# Fitting an antibody to a clam FAM136A-like protein

The surface covered by this antibody Fv is helical, and mixes exposed hydrophobic side chains with a row of amides and some acidic residues. It belongs to a FAM136A-like protein from Veneridae, the venus clams. The structures and binding effects described here all come from computer prediction, and none has been measured.

Target, possibly a single domain: MEEISDRVQKATTKIFTELDRDLIRQMQGDMHRCSAKCCDVKTSGLDDVQRCVENCSIPLTQAQNFMQQEVENFQDRLNRCAKDCQDKLRDNLPSTPAESQMVQFRKELESCVSSCADDHIRKLPDLAKRLKSNISSMK

Starting design: VH: EVQLVESGGGLVKPGGSLRLSCAASGYLFLFFRMHWVRQAPGKGLEWIGYIYPFQATPHYNEKFKTRFTISVDKAKNSAYLQMNSLRAEDTAVYYCTRLRLSHKRFDYWGQGTLVTVSS VL: DIQMTQSPSSLSASVGDRVTITCRASEDIYKALAWYQQKPGKVPKLLIYDASTLHTGVPSRFSGTGSGTDYTLTISSLQPEDVATYFCQQAYSLPFTFGQGTKLEIK

Computed backbone of the complex, before any changes:
């Protein structure tokens, strides 16, 4: 189970590291350049400058929120798949399972959950494409 | 299953420092904001701030940002709260908690770690 | 900062009673309100989010309603295990803020 969890985390980290390099880091730079321009306006009051700076962060904040929401959705789908494995295999156990049946159950469960992970990892390129497309429209 | 385990609380003198840890397991730690919330004995809850572990970007309640620092160790799936210049009013149970951004809610809390600031 | 004011600060009721706790925000929070239960010596547990949505595993005797600045938690038939302090929390804007709490006891 821990090996399966590590595989999923490594695969998701790869996608998000590429997204940071290709898009998010530039958006962060854009936010800072925007904030610097806010500070250049000598005729603005103190509150107006603060409001200007806060507005510069909106695109990056929206992108970060979208990224977390998509990870939440991904985690939920993976958890549902793993729970379906558990429910399906539990339905095949007798009410008083022998130890050999429990050993087999745990083995089959790990195999089923591993297949859930692999299936969802294969969908990560589509998730990455959707993240990049939607976040690009937030600039 | 999601687990959050705080540690590092204890007795410290006023003006001292303490570092709290929050070890996370059972979910994609890097991609969920991790929040710190405290509760003084017999009092309500007070939000301290959060960190987004993937970019290691902290955000603070203005009340704390000069004395408290939030950080993360990605390899250990752990968040930290560094508390400096501690005062008696910082005596509290400190919780780490996970925010679900879909419908903004704190769905999992650690057991808390007690910090006592006293002479 | 959005201030959250709970009422009453404490409450004593009998098993089977209908219990109502109110929470008022200092400005509109657009139903971004959560309710937490904290039993003595325990950590807070989420009961309700989005003002009225029951968190998974929470008994159906708990319900929430409200909009704008005024929100209500209701326990339709009080049980002995409901002895706790109840907190509201606005989740609309940072810093997130909590009500002072309502301590609920059984007579």
């Amino acid at each position: 189970m821990e090996e399966i969890s590590d595989r999923v985390q490594k695969a998701t980290t790869k996608i998000f590291t590429e997204l940071d390099r290709d898009l998010i880091r530039q958006m962060q730079g854009d936010m800072h350049r925007c904030s610097a321009k806010c500070c250049d306006v000598k005729t603005s009051g103190l509150d107006d400058v603060q409001r200007c700076v806060e507005n510069c962060s909106i695109p990056l904040t929206q992108a970060q929120n979208f990224m977390q929401q998509e990870v939440e959705n991904f985690q939920d789908r993976l958890n549902r798949c793993a729970k379906d494995c558990q429910d399906k295999l539990r339905d095949n156990l007798p009410s008083t399972p022998a130890e050999s049946q429990m050993v087999q159950f745990r083995k089959e469960l790990e195999s089923c959950v591993s297949s859930c992970a692999d299936d969802h990892i294969r969908k990560l390129p589509d998730l990455a494409k959707r993240l990049k497309s939607n976040i690009s429209s937030m600039k | 299953e999601v687990q959050l385990v705080e540690s590092g609380g204890g007795l410290v003198k006023p003006g001292g420092s303490l570092r709290l840890s929050c070890a996370a397991s059972g979910y994609l730690f890097l991609f969920f904001r991790m929040h710190w919330v405290r509760q003084a004995p017999g009092k309500g809850l007070e939000w301290i701030g959060y960190i987004y572990p993937f970019q290691a970007t902290p955000h603070y309640n203005e009340k704390f940002k000069t004395r408290f620092t939030i950080s993360v160790d990605k390899a250990k799936n752990s968040a930290y709260l560094q508390m400096n210049s501690l005062r008696a009013e910082d005596t509290a149970v400190y919780y780490c908690t996970r925010l679900r951004l879909s419908h903004k809610r704190f769905d999992y809390w650690g057991q808390g770690t007690l910090v006592t600031v006293s002479s | 900062d959005i201030q959250m004011t709970q009422s009453p600060s404490s409450l004593s009721a009998s098993v089977g009673d209908r219990v109502t706790i109110t929470c008022r925000a200092s400005e509109d929070i657009y139903k971004a309100l959560a309710w937490y239960q904290q039993k003595p010596g325990k950590v807070p547990k989420l009961l309700i989010y989005d003002a009225s949505t029951l968190h998974t595993g929470v008994p159906s005797r708990f319900s929430g309603t409200g909009s704008g600045t005024d929100y209500t938690l209701t326990i339709s038939s009080l049980q002995p295990e409901d002895v706790a302090t109840y907190f509201c929390q606005q989740a609309y804007s940072l810093p997130f803020t909590f009500g002072q709490g309502t301590k609920l006891e059984i007579k």

The prefixes H: and L: mark the antibody's heavy and light chains, numbered sequentially, and target residues have no prefix. The heavy chain makes the starting contacts. CDR-H1 covers a hydrophobic patch around F16, V71 and F74, CDR-H2 reaches F16 and Q64, and CDR-H3 runs from N65 and Q68 to the acidic E72 and D76. Each variant is built on the working design, the best so far, and compared with it.

## H:L101V

In CDR-H3, H:L101 rests against N65 and Q68 while its backbone hydrogen-bonds to E72. Replacing it with valine is predicted to leave the binder holding the target more tightly, and this variant becomes the working design.

Valine keeps the same contacts, so they do not explain the gain. Its shorter, β-branched side chain may help steady the loop.

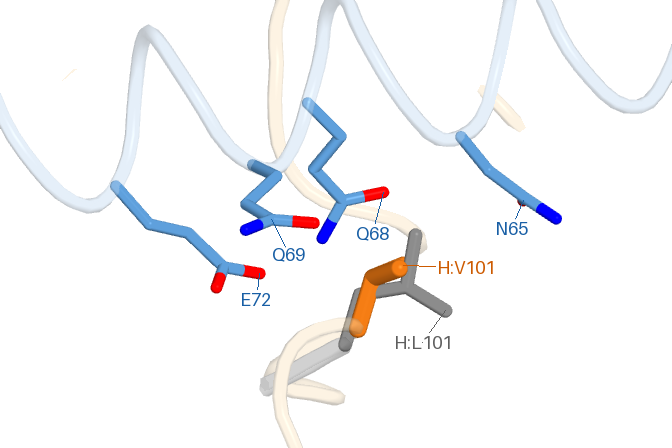
H:L101V near N65, Q68, Q69 and E72, with the old side chain gray, the new one orange and target residues blue. Throughout, dashed lines are the polar contacts of just the one model drawn; the text goes by what most predictions agree on, which may be fewer bonds.

## H:R100Y

The neighboring H:R100 lies along E72 and forms salt bridges with E72 and D76. The prediction for H:R100Y suggests poorer binding, so arginine stays.

Tyrosine still touches E72, and hydrogen-bonds to its backbone and to D76. Elsewhere, H:F54 reaches T17. Neutral hydrogen bonds are likely a poor substitute for a positive charge beside these carboxylates.

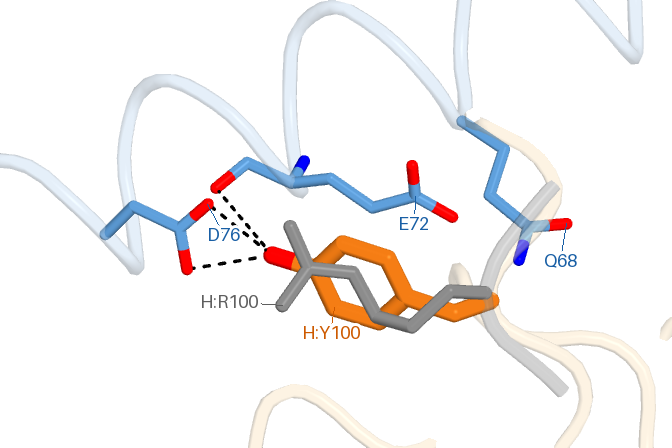
H:R100Y with Q68, E72 and D76.

## H:R33Q

At the end of CDR-H1, H:R33 hydrogen-bonds to N65 and Q68. In the model, H:R33Q looks like an upgrade, and it enters the working design.

Glutamine keeps the bond to N65 and engages Q68 through its backbone. H:Y52 now meets Q64, and H:V101 trades N65 for Q69. The partners here are neutral amides, so a smaller, uncharged side chain plausibly satisfies them without the cost of burying a charge.

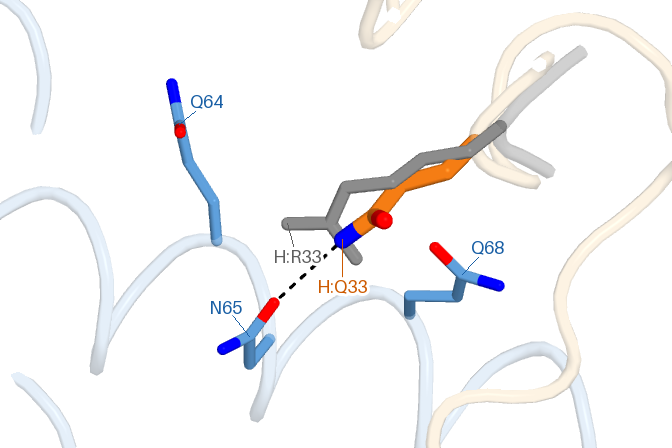
H:R33Q with Q64, N65 and Q68.

## H:Y27L, H:Q33H and H:R100V

H:Y27 only grazes Q9 and Q75, whereas H:Q33 bonds to N65 and Q68, and H:R100 pairs with E72 and D76. Against the working design, the predicted binding of the variant replacing all three is far inferior, and it is dropped.

The model cannot place this binder reliably, so there are no new contacts to interpret. Losing the salt bridges is a reasonable suspect given H:R100Y, but the other replacements may share the blame.

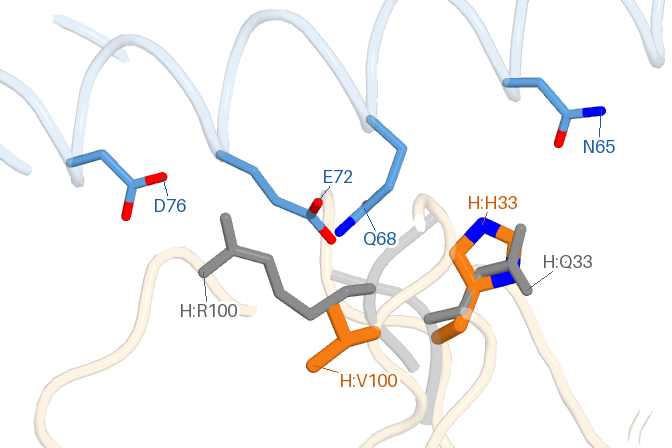
H:R100V and H:Q33H with N65, Q68, E72 and D76.

## H:Q33Y

Here H:Q33, the partner of N65 and Q68, changes alone. Tyrosine is expected to leave the binder attached less tightly, so glutamine remains.

The tyrosine preserves those hydrogen bonds, adds another to Q64 and leans on N65 and Q68. H:F32 also reaches V71, and H:Y52 reaches M67. More contact evidently need not mean a better design. Since glutamine outperforms both arginine and tyrosine, this site may prefer a modestly sized polar group.

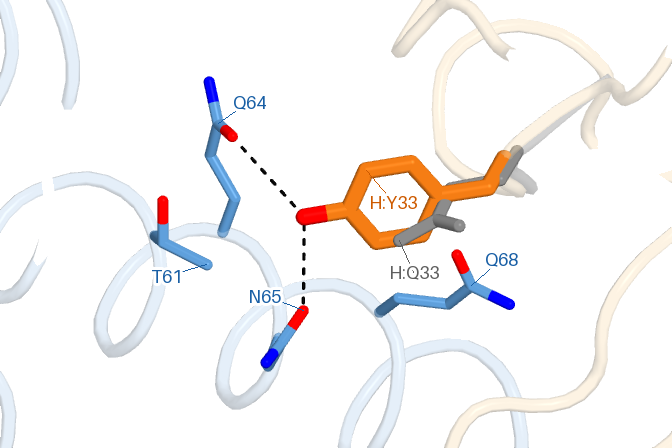
H:Q33Y with T61, Q64, N65 and Q68.

## H:Y52R, H:F54K and H:T57Q

In CDR-H2, H:Y52 sits against Q64, H:F54 covers F16 and D20, and H:T57 hydrogen-bonds to Q64. Together, the three replacements are predicted to give weaker binding, and none is kept.

H:R52 bonds to Q64 and N65, H:Q57 retains the bond to Q64, and H:S102 picks up Q69. H:K54 bonds to T17, leaving F16 and D20 behind. Swapping aromatic rings for charges on a largely neutral surface may cost more than the new bonds return, though no replacement is isolated.

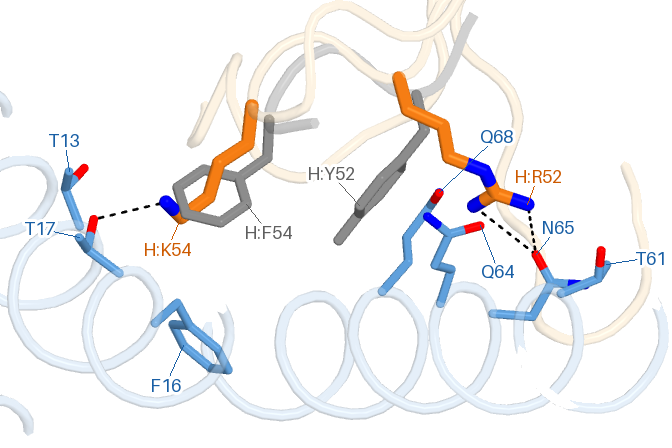
H:F54K and H:Y52R with F16, T17, Q64, N65 and Q68.

## H:L28V

H:L28, in CDR-H1, nestles among Q9, V71, F74 and Q75, with a backbone hydrogen bond to Q75. Computationally, H:L28V looks like a downgrade, and leucine is retained.

Valine preserves the bond and still touches V71 and Q75, but falls short of Q9 and F74. Leucine's extra length is probably needed to fill this hollow. The same shortening that helps at H:101 hurts here.

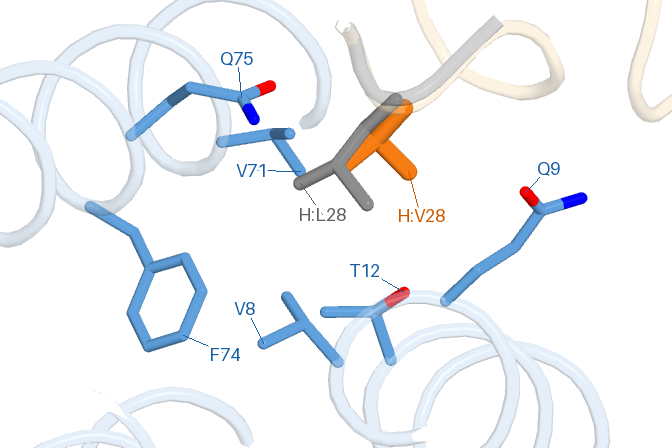
H:L28V with Q9, V71, F74 and Q75.

## H:F29L, H:Q33Y and H:L99F

H:F29 has no stable contact with the target, H:Q33 bonds to N65 and Q68, and H:L99 in CDR-H3 bonds to Q68 through its backbone. Compared with the working design, this variant's modelled binding is inferior, so it is set aside.

H:L29 likewise stays clear of the target, H:F99 keeps the backbone bond, and H:F32 gains Q75. H:Y33 spreads over Q64, N65 and Q68 with the glutamine's bonds intact. Because H:Q33Y is unfavorable alone, it could account for the result, which says little about the other two.

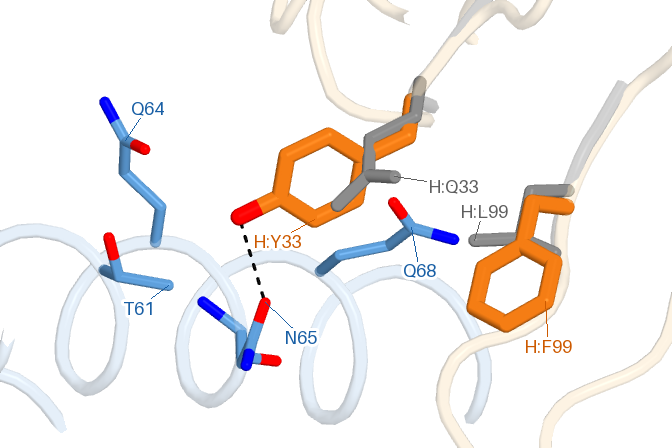
H:Q33Y and H:L99F with T61, Q64, N65 and Q68.

## H:Y27F, H:F31Y and H:Y52V

H:Y27 brushes Q9 and Q75, H:F31 lies over T12, F16 and V71, and H:Y52 leans on Q64. Together, the replacements are expected to loosen the binder's hold, and the working design stands.

H:F27 skims Q75, H:Y31 keeps F16 and V71 while bonding to the backbone of T12, and H:V52 still meets Q64. H:F32 adds Q75. These contacts reveal no clear cause, although losing the ring at H:52 is one candidate.

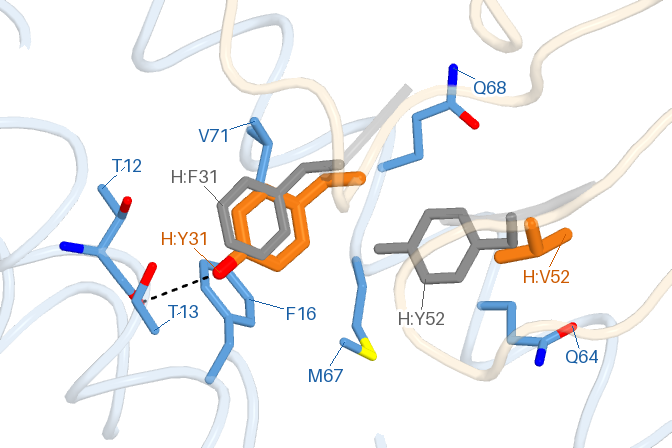
H:F31Y and H:Y52V with T12, F16, Q64, M67 and V71.

## H:F31V

This variant changes only H:F31, the ring over T12, F16 and V71. The prediction suggests roughly unchanged binding, and the replacement is not adopted.

Valine holds F16 and V71 but loses T12. H:L28 shifts onto F16, giving up Q9, F74 and its bond to Q75, while H:F32 reaches V71 and H:Y52 bonds to the backbone of Q64. The neighbors seem to compensate for the smaller side chain.

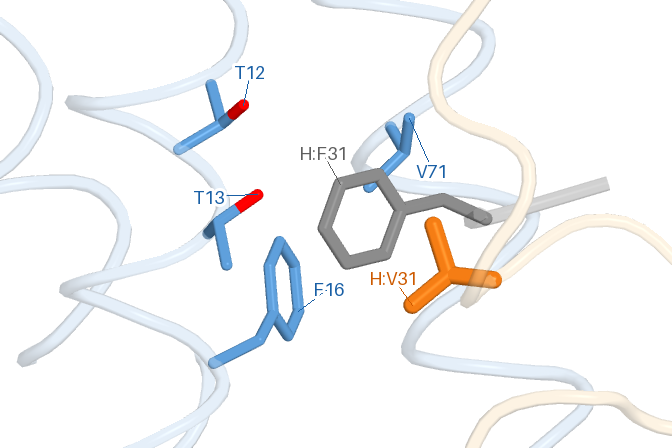
H:F31V with T12, T13, F16 and V71.

## H:Y27I, H:L30D and H:F32L

Within CDR-H1, H:Y27 lightly touches Q9 and Q75, H:L30 grazes T13, and H:F32 presses against Q68 and E72. When modelled, the combination looks like a large downgrade, and it is discarded.

H:I27 reaches target residues S5 and L78, and H:D30 bonds to Q9, but H:L32 merely brushes Q75. H:F31 gains T13 and H:Y52 gains Q68. Meanwhile H:L28 loses its bond to Q75, and H:Q33 exchanges its bonds for a side-chain bond to Q68. The loop appears to be reseated, perhaps because the ring at H:32 is gone, though any of the replacements could contribute.

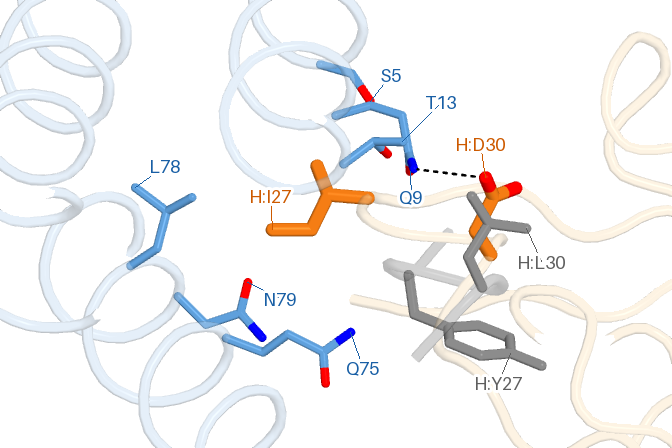
H:Y27I and H:L30D with S5, Q9, T13, Q75 and L78.

## H:F31Y, H:Y52F and H:L99F

This variant alters all three heavy-chain loops: H:F31 over T12, F16 and V71, H:Y52 beside Q64, and H:L99 with its backbone bond to Q68. Its predicted binding is superior to that of the working design, and all three replacements are carried forward.

H:Y31 covers F16 and V71, H:F99 keeps the backbone bond, and H:L28 slips off Q9. H:F52 touches M67 as well as Q64, and a fully nonpolar ring may suit the methionine. Credit belongs to the set, however, as none is tested alone. H:F31Y and H:L99F also appear in losing variants, so a combination's result cannot be pinned on each member.

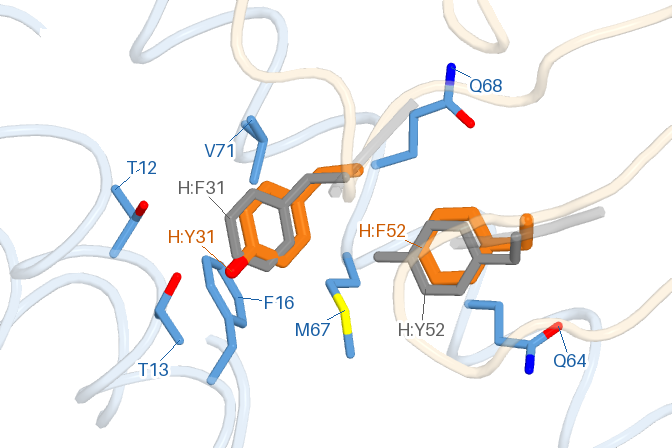
H:F31Y and H:Y52F with T12, F16, Q64, M67 and V71.

## H:Y27F, H:L30F and H:F54V

H:Y27 and H:L30 make only glancing contact with Q75 and T13 respectively, while H:F54 sits on F16 and D20. These replacements are predicted to leave the binder gripping less tightly, and they are not kept.

The new phenylalanines remain marginal, H:F27 near Q75 and H:F30 near Q9 and T13, and H:F32 gains Q68. H:V54 has no lasting target contact. Uncovering F16 is a likely cause, consistent with the earlier variant containing H:F54K, although neither isolates the position.

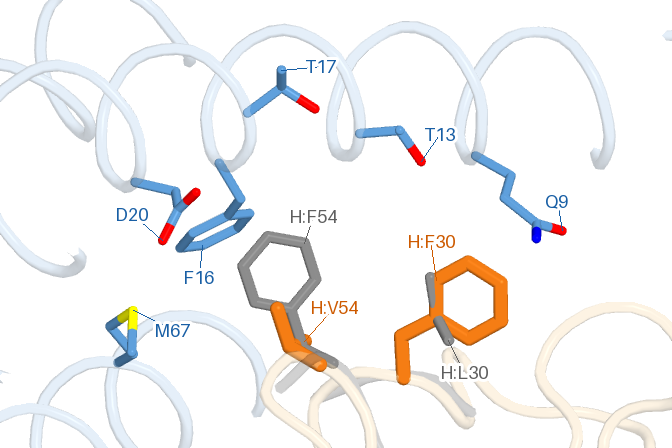
H:F54V and H:L30F with Q9, T13, F16, T17 and D20.

## H:F99L, H:V101I and H:S102D

In CDR-H3, H:F99 bonds to Q68 through its backbone, and H:V101 touches N65, Q68 and Q69 with a backbone bond to E72. H:S102 bonds to E72 through both backbone and side chain. Evaluating the variant suggests about the same predicted binding, so the working design is unchanged.

All the backbone bonds survive. H:I101, β-branched like valine, extends to E72, while H:D102 loses the side-chain bond and brings a negative charge near that glutamate. These effects may cancel, or each may be small.

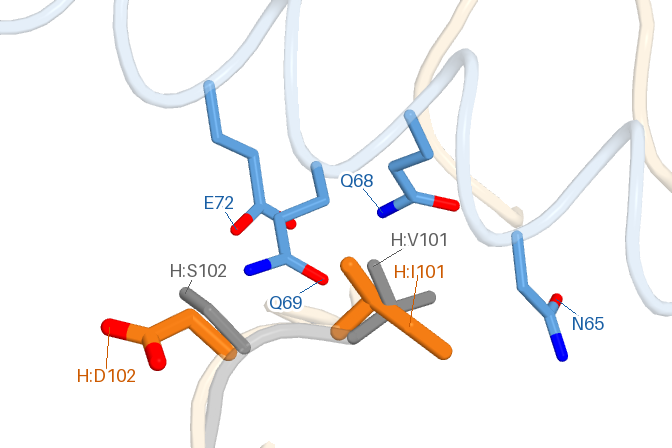
H:V101I and H:S102D with N65, Q68, Q69 and E72.

## The final design

The best design overall carries H:F31Y, H:R33Q, H:Y52F, H:L99F and H:L101V. It is predicted to bind far better than the starting design, and its interface is modelled with confidence.

Final design: VH: EVQLVESGGGLVKPGGSLRLSCAASGYLFLYFQMHWVRQAPGKGLEWIGYIFPFQATPHYNEKFKTRFTISVDKAKNSAYLQMNSLRAEDTAVYYCTRFRVSHKRFDYWGQGTLVTVSS VL: DIQMTQSPSSLSASVGDRVTITCRASEDIYKALAWYQQKPGKVPKLLIYDASTLHTGVPSRFSGTGSGTDYTLTISSLQPEDVATYFCQQAYSLPFTFGQGTKLEIK

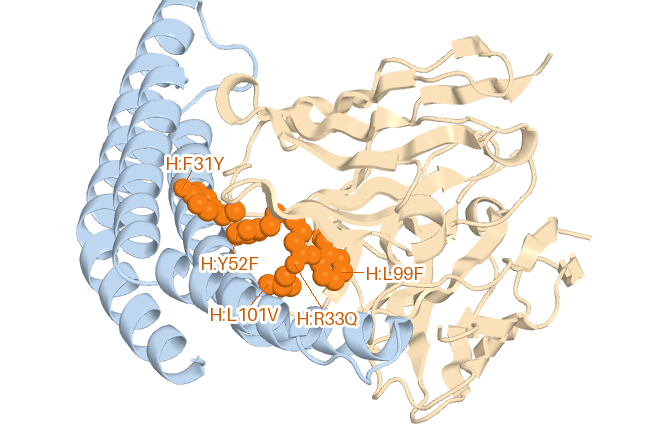
The whole final complex, with the target pale blue, the binder pale orange and side chains that differ from the start as orange spheres.

## What this target wants from a binder

On the hydrophobic patch, the predictions favor leucine at H:28, long enough to reach F74, and a side chain at H:31 that covers F16 and V71, where valine does about as well as phenylalanine. They also lean toward rings at H:32 against E72, H:52 against Q64 and M67, and H:54 against F16, though that evidence comes from combined replacements.

Along the amide row, they favor glutamine at H:33 and compact valine at H:101, with H:Q55 and H:T57 bonding to Q64. At the acidic end, they favor arginine at H:100, supported by CDR-H3 backbone bonds to Q68 and E72.

The changes to avoid, by these predictions, are removing the charge at H:100, shortening H:28, placing a bulky residue at H:33 and trading the CDR-H2 rings for small or charged side chains. Matching size and charge to each site appears to matter more than adding contacts.